Editing an antibody Fv against a Corynebacterium acetyltransferase

The target is a GNAT family N-acetyltransferase from Corynebacterium hindlerae, or possibly one domain of it: MLVAQLDDLTPRQVWELLKLRVDVFVVEQHCPYQEIDSIDLTAMHILAYDGPLVGYARVYAEEGVWHLGRLCVGKQARGTGLAQEIMHRALQLCDGPVHLTAQTPLVSWYEAFGFEVSGEEFDWDGIPHTPMRKKFLR

The starting antibody Fv: VH: EVQLVESGGGLVQPGGSLRLSCATSGYTFSDRDMHWMRQAPGKGLEWVAGIDPKSGSTSYADSVKGRFTISVDKSKNTLYLQMNSLRAEDTAVYYCAREGEMFPILYIVEFDVWGQGTLVTVSS VL: DIQMTQSPSSLSASVGDRVTITCRASQDIDYFLNWYQQKPGKAPKLLIYYTRTLESGVPSRFSGSGSGTDYTLTISSLQPEDFATYYCQQFRDSALTFGAGTKVEIK

Binder residues carry the prefix H: or L: for the heavy or light chain, and target residues have none. Numbering runs sequentially along each chain and follows no antibody scheme. The structures and binding effects are all computed, and would need experiments to confirm them.

The site takes in a helix bearing Val24, Phe25, Glu28 and Gln29, the stretch from Leu71 to Arg78, and a second helix from Pro105 to Glu111. CDR-H3 reaches all of these, with H:Pro104 against Phe25 and Cys72, and H:Ile105 among Leu71, Ala83, Leu106 and Trp109. H:Asp33 and H:Asp52 form salt bridges with Lys75, while CDR-L2 lies along the second helix. Each step edits the parent, meaning the best design so far, and is compared with it.

1. Binding under H:L106F + L:Y50F is predicted to be severely impaired. In CDR-H3, H:Phe106 keeps the leucine's contacts with Leu106 and Trp109. In CDR-L2, L:Tyr50 only grazes Pro105, Ser108 and Trp109, whereas the phenylalanine settles against Leu106 and Trp109. H:Tyr107 also picks up Arg78. Two rings may crowd the same patch, but the contacts show no obvious defect. The parent stays.

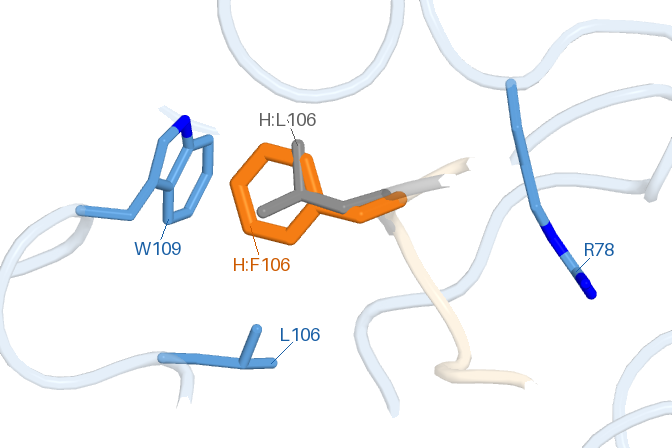
H:L106F near Arg78, Leu106 and Trp109, with the old side chain gray, the new one orange and target residues blue. Dashes in these pictures mark polar contacts in a single prediction; the description keeps to bonds found in a majority of the models.

2. Owing to L:Y49R + L:Y50M, the complex is expected to weaken sharply. The parent rests L:Tyr49, a framework residue, on Pro105, a typical pairing of aromatic and proline rings. The variant trades neighbouring tyrosines for flexible chains, one of them charged. It cannot be placed reliably on the target, so there are no new contacts to read, and it is dropped.

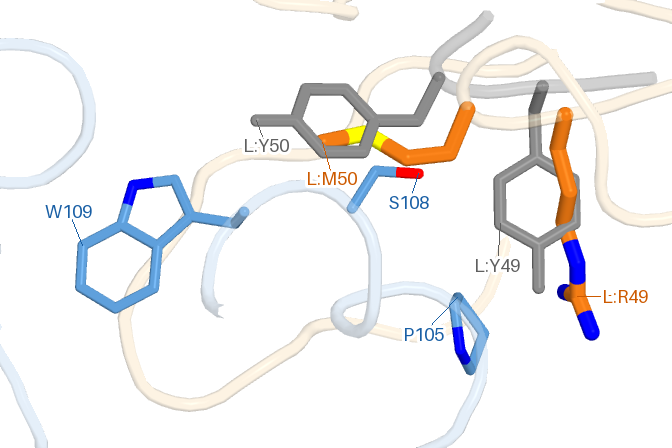
L:Y49R + L:Y50M with Pro105, Ser108 and Trp109.

3. The H:F103I change seems to hurt predicted binding badly. H:Phe103 lies against Pro105 and Leu106, and its backbone hydrogen-bonds to Arg78. With isoleucine, no dependable model of the complex emerges. Greasiness alone evidently does not suffice: the shorter, beta-branched side chain may cover less of the helix or disturb the loop. The phenylalanine stays.

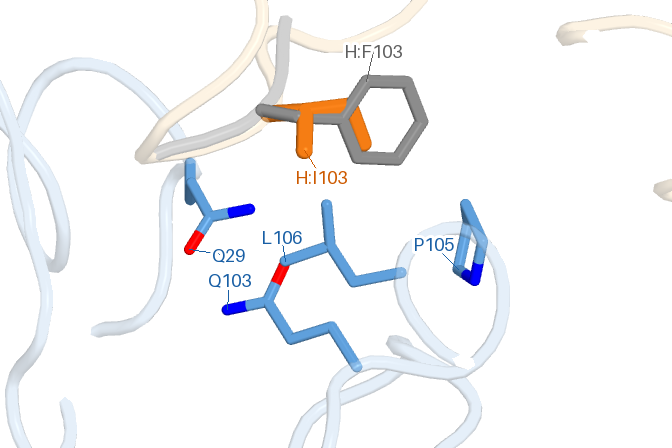
H:F103I with Gln29, Gln103, Pro105 and Leu106.

4. The L:Y49H + L:Y50F variant is predicted to engage the target far less strongly than the parent. Both positions keep a ring, but histidine offers Pro105 a smaller, more polar face, and phenylalanine lacks the tyrosine hydroxyl. The binding geometry is again too uncertain to interpret, and neither edit is kept.

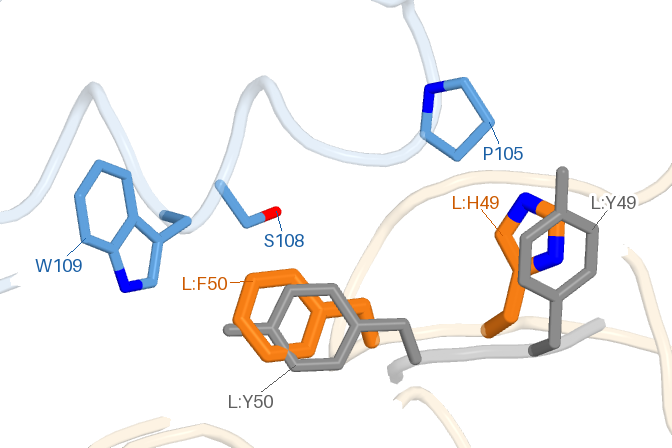
L:Y49H + L:Y50F with Pro105, Ser108 and Trp109.

5. The computed consequence of H:L106I + L:R52I is weakened binding. H:Ile106 still touches Leu106 but no longer reaches Trp109. L:Ile52 merely leans on Ser108, where the arginine hydrogen-bonds to that serine and forms a salt bridge with Glu111. Lost packing and lost charge pairing are both plausible causes, and the parent stands.

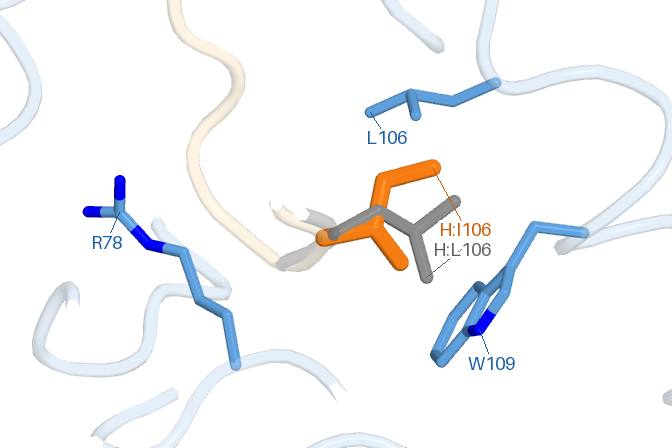
H:L106I with Arg78, Leu106 and Trp109.

6. In this binder, H:L106N + L:Y50L greatly reduces predicted binding. Asparagine puts a polar amide where leucine meets the nonpolar Leu106 and Trp109, and the light chain loses a ring beside the same helix. Either could be costly, but the model settles on no trustworthy arrangement that would show how. Both are discarded.

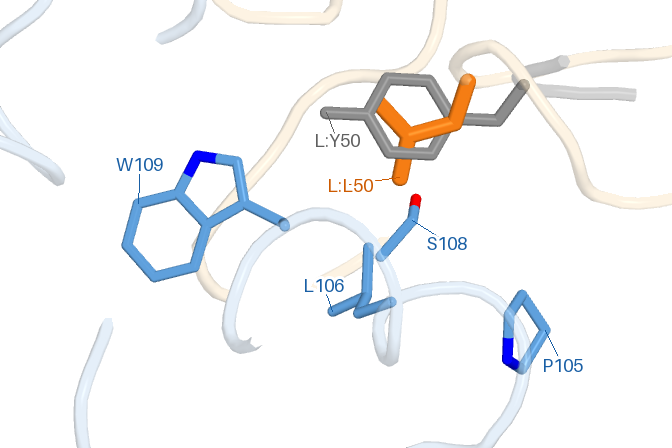
L:Y50L with Pro105, Leu106, Ser108 and Trp109.

7. Binding under H:Y107R is predicted to improve. This CDR-H3 tyrosine lies against Lys75, while the arginine gives up that contact and only brushes Arg78. The contacts do not explain the gain, and a positive charge near two basic residues is hardly an obvious choice. The variant becomes the parent.

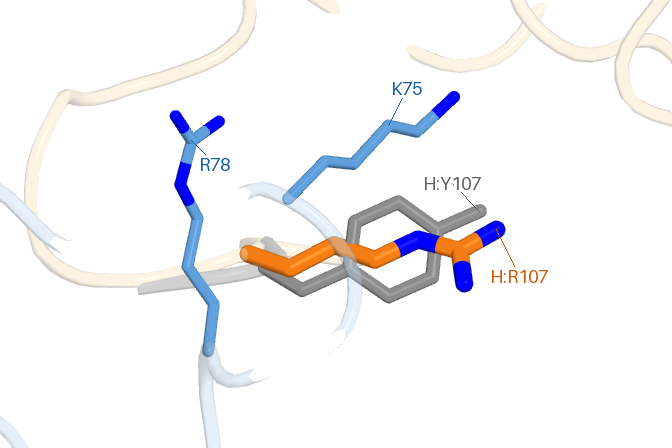
H:Y107R with Lys75 and Arg78.

8. Owing to L:Y49R, the modelled complex weakens. The arginine makes only glancing contact with Pro105, which suggests that the tyrosine's flat face is useful there. The loss is milder than in step 2, so L:Y50M may have added to that one, although the parents differ. L:Tyr49 is retained.

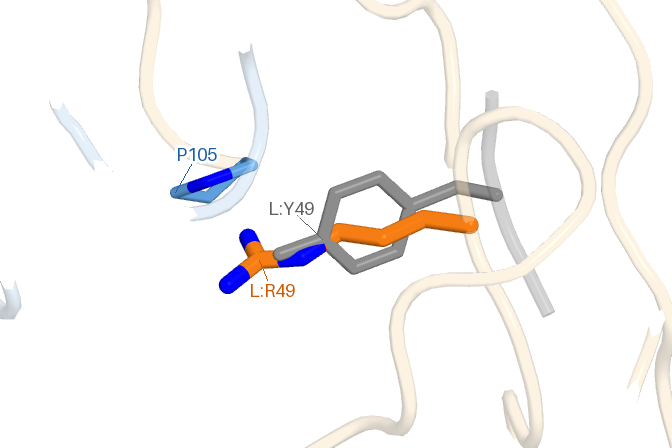
L:Y49R with Pro105.

9. The H:D31E + H:P104A change seems to hurt predicted binding. In CDR-H1, glutamate preserves the hydrogen bond to His30. H:Ala104 keeps the backbone bonds to Val73 and Arg78 and still meets Phe25 and Cys72, but it lets go of Val24, Gln29 and Gln103. Losing the proline's bulk and rigidity is the likelier cause, though it is not tested alone. The parent stays.

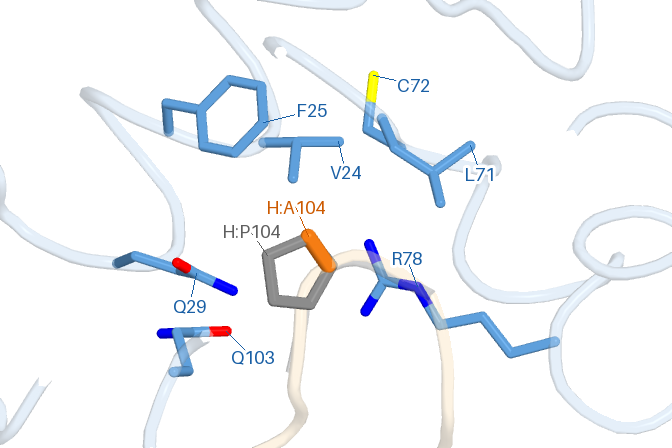
H:P104A with Val24, Phe25, Gln29, Leu71, Cys72, Arg78 and Gln103.

10. The H:F103Q + L:R52T variant is expected to engage the target much less strongly than the parent. Glutamine keeps the backbone bond to Arg78 and still meets Pro105 and Leu106, now with a polar side chain. Threonine hydrogen-bonds to Ser108 but cannot replace the Glu111 salt bridge. H:Pro104 also trades Val24 for Leu106, and L:Thr53 leaves Pro105. The missing ring and missing charge could each matter, and neither edit survives.

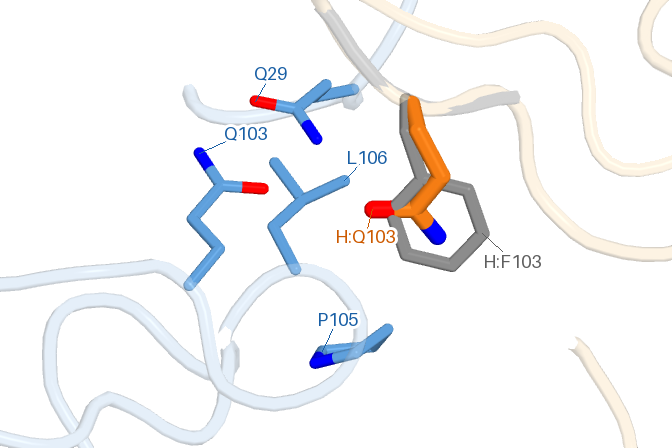
H:F103Q with Gln29, Gln103, Pro105 and Leu106.

11. The predicted consequence of H:E101K + H:M102L is strengthened binding. Position H:101 has no lasting contact with the target in either form. H:Leu102 does what methionine does, lying against Glu28 and Lys75 with its backbone bonded to Gln29. A less flexible side chain or the charge reversal might favor the bound loop, but the contacts offer no explanation. Both edits carry forward.

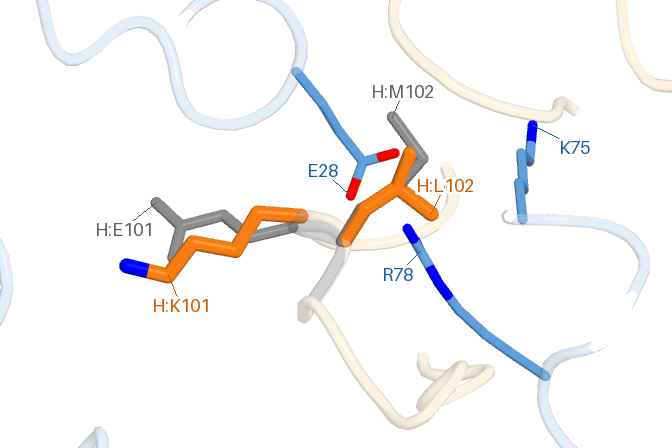
H:E101K + H:M102L with Glu28, Lys75 and Arg78.

12. In this binder, H:R107Y reduces computed binding. This reverses step 7: the tyrosine returns to Lys75 in place of the arginine's faint touch on Arg78, and H:Leu106 gains contact with Trp109 as L:Tyr50 loses it. The preference for arginine thus holds in a second background, still without a clear structural reason. H:Arg107 stays.

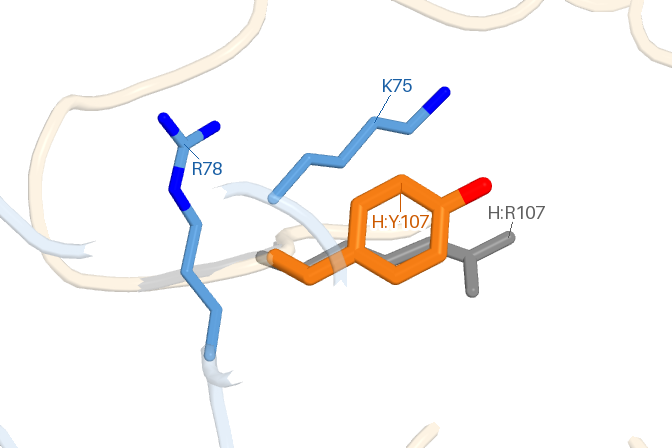
H:R107Y with Lys75 and Arg78.

13. Binding under H:E110Y + L:Y31L is predicted to be improved. Neither glutamate nor tyrosine at H:110, late in CDR-H3, touches the target steadily. In CDR-L1, leucine just reaches Ser108, where the tyrosine has no steady contact. That is too little to account for the gain, which may come indirectly through loop shape or charge. The pair joins the parent.

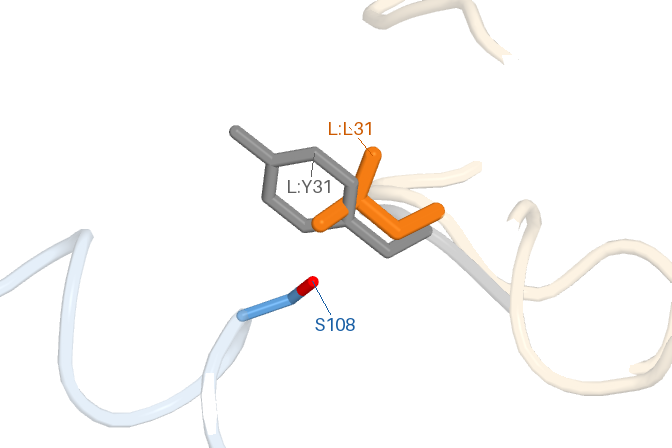
L:Y31L with Ser108.

14. Owing to H:P104W + H:I105L, the complex is predicted to weaken greatly. Tryptophan keeps the backbone bonds to Val73 and Arg78, adds one to Gln103, and reaches Gln103 and His129 with its bulk, but loses Cys72. H:Leu105 loses the isoleucine's contact with Tyr110. H:Phe103 gains Gln103, while L:Tyr50 leaves Trp109. The loop tip probably fits less snugly despite its wider reach, and the edits are rejected.

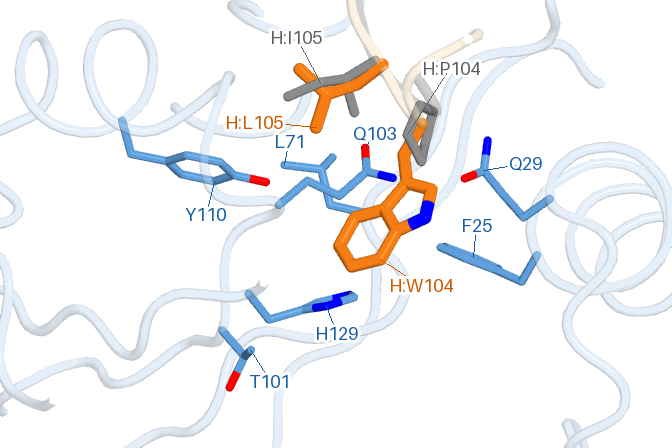
H:P104W + H:I105L with Phe25, Gln29, Leu71, Thr101, Gln103, Tyr110 and His129.

15. The H:L102Y + L:Y50G change seems to do serious harm to predicted binding. H:Tyr102 stays against Glu28 and Lys75 and hydrogen-bonds to the lysine, but the backbone bond to Gln29 goes. Glycine removes the ring that now rests on Trp109, and H:Ile105 picks up Cys72. A displaced backbone or an uncovered Trp109 could each explain the loss. The parent is unchanged.

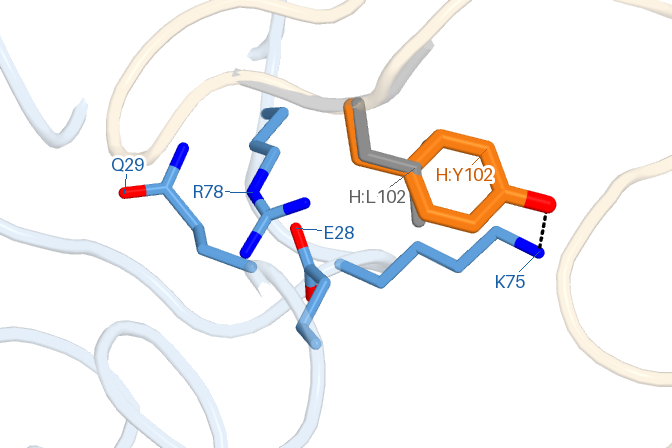
H:L102Y with Glu28, Gln29, Lys75 and Arg78.

16. The L:T53W variant is computed to engage the target about as strongly as the parent. Threonine touches only Pro105, whereas tryptophan spreads over Thr104, Pro105 and Val107 and hydrogen-bonds to the Pro105 backbone. H:Ile105 gains Cys72, but H:Pro104 leaves Gln29, L:Tyr50 leaves Trp109, and L:Arg52 loses its bond to Ser108. Gains and losses appear to cancel, and the threonine stays.

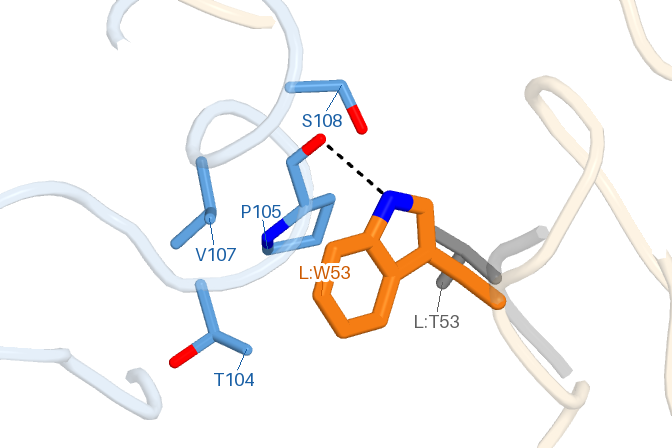
L:T53W with Thr104, Pro105, Val107 and Ser108.

17. The expected consequence of L:Y50W is weakened binding. The larger ring adds Pro105 and Leu106 to the tyrosine's contact with Trp109, while L:Arg52 loses its hydrogen bond to Ser108. The extra bulk may nudge CDR-L2 out of position along the helix. The edit is not kept.

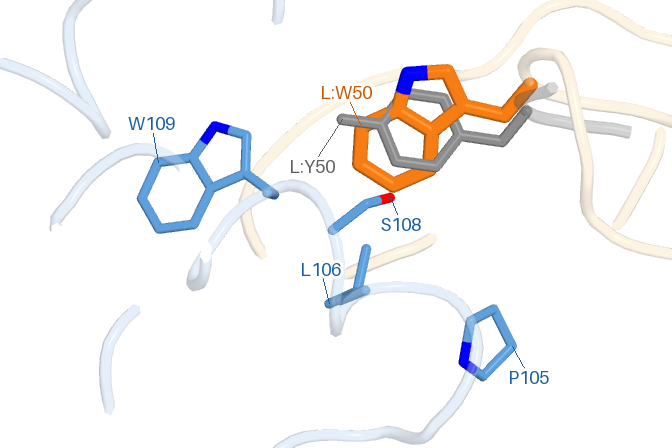
L:Y50W with Pro105, Leu106, Ser108 and Trp109.

The best design overall comes from step 13. It carries H:E101K + H:M102L + H:Y107R + H:E110Y + L:Y31L, has a confidently modelled interface, and is predicted to bind far better than the starting Fv.

Its sequence is: VH: EVQLVESGGGLVQPGGSLRLSCATSGYTFSDRDMHWMRQAPGKGLEWVAGIDPKSGSTSYADSVKGRFTISVDKSKNTLYLQMNSLRAEDTAVYYCAREGKLFPILRIVYFDVWGQGTLVTVSS VL: DIQMTQSPSSLSASVGDRVTITCRASQDIDLFLNWYQQKPGKAPKLLIYYTRTLESGVPSRFSGSGSGTDYTLTISSLQPEDFATYYCQQFRDSALTFGAGTKVEIK

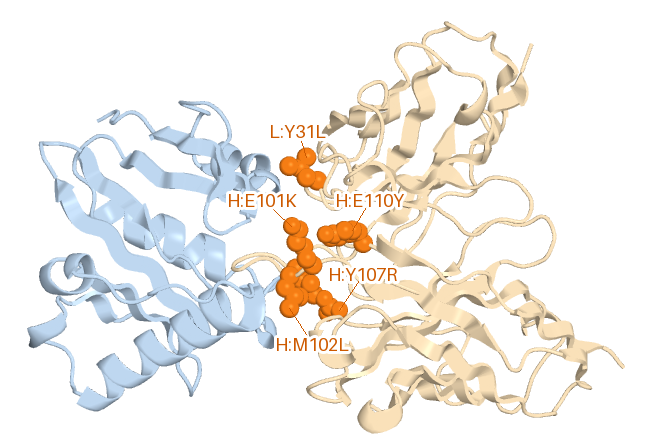
The whole final complex, with the target pale blue, the binder pale orange and the side chains that differ from the start as orange spheres.

The predictions favor a closely fitted, nonpolar CDR-H3 tip. That means an aromatic ring at H:103 over Pro105 and Leu106, proline at H:104 against Val24, Phe25, Gln29 and Cys72, isoleucine at H:105 among Leu71, Ala83, Leu106, Trp109 and Tyr110, and leucine at H:106 beside Leu106 and Trp109. H:Leu102 covers Glu28 and Lys75, and the loop's backbone bonds to Gln29, Val73 and Arg78. Of these positions only H:103 is edited alone, so the other preferences are less certain.

Along the second helix, the models favor tyrosines at L:49 and L:50, for Pro105 and Trp109, and arginine at L:52 for Ser108 and Glu111, though that arginine is only replaced alongside other edits. L:53 tolerates threonine or tryptophan. H:Asp33 and H:Asp52 pair with Lys75 and are never varied, and either acid at H:31 can bond to His30.

The predictions argue against stripping rings from H:103 or L:49, giving up the Glu111 salt bridge, or adding bulk at H:104, H:106 or L:50 merely to touch more surface. The computed gains come from a conservative swap at H:102 and edits at the margins of the interface, where arginine at H:107 is the only one shown to help by itself.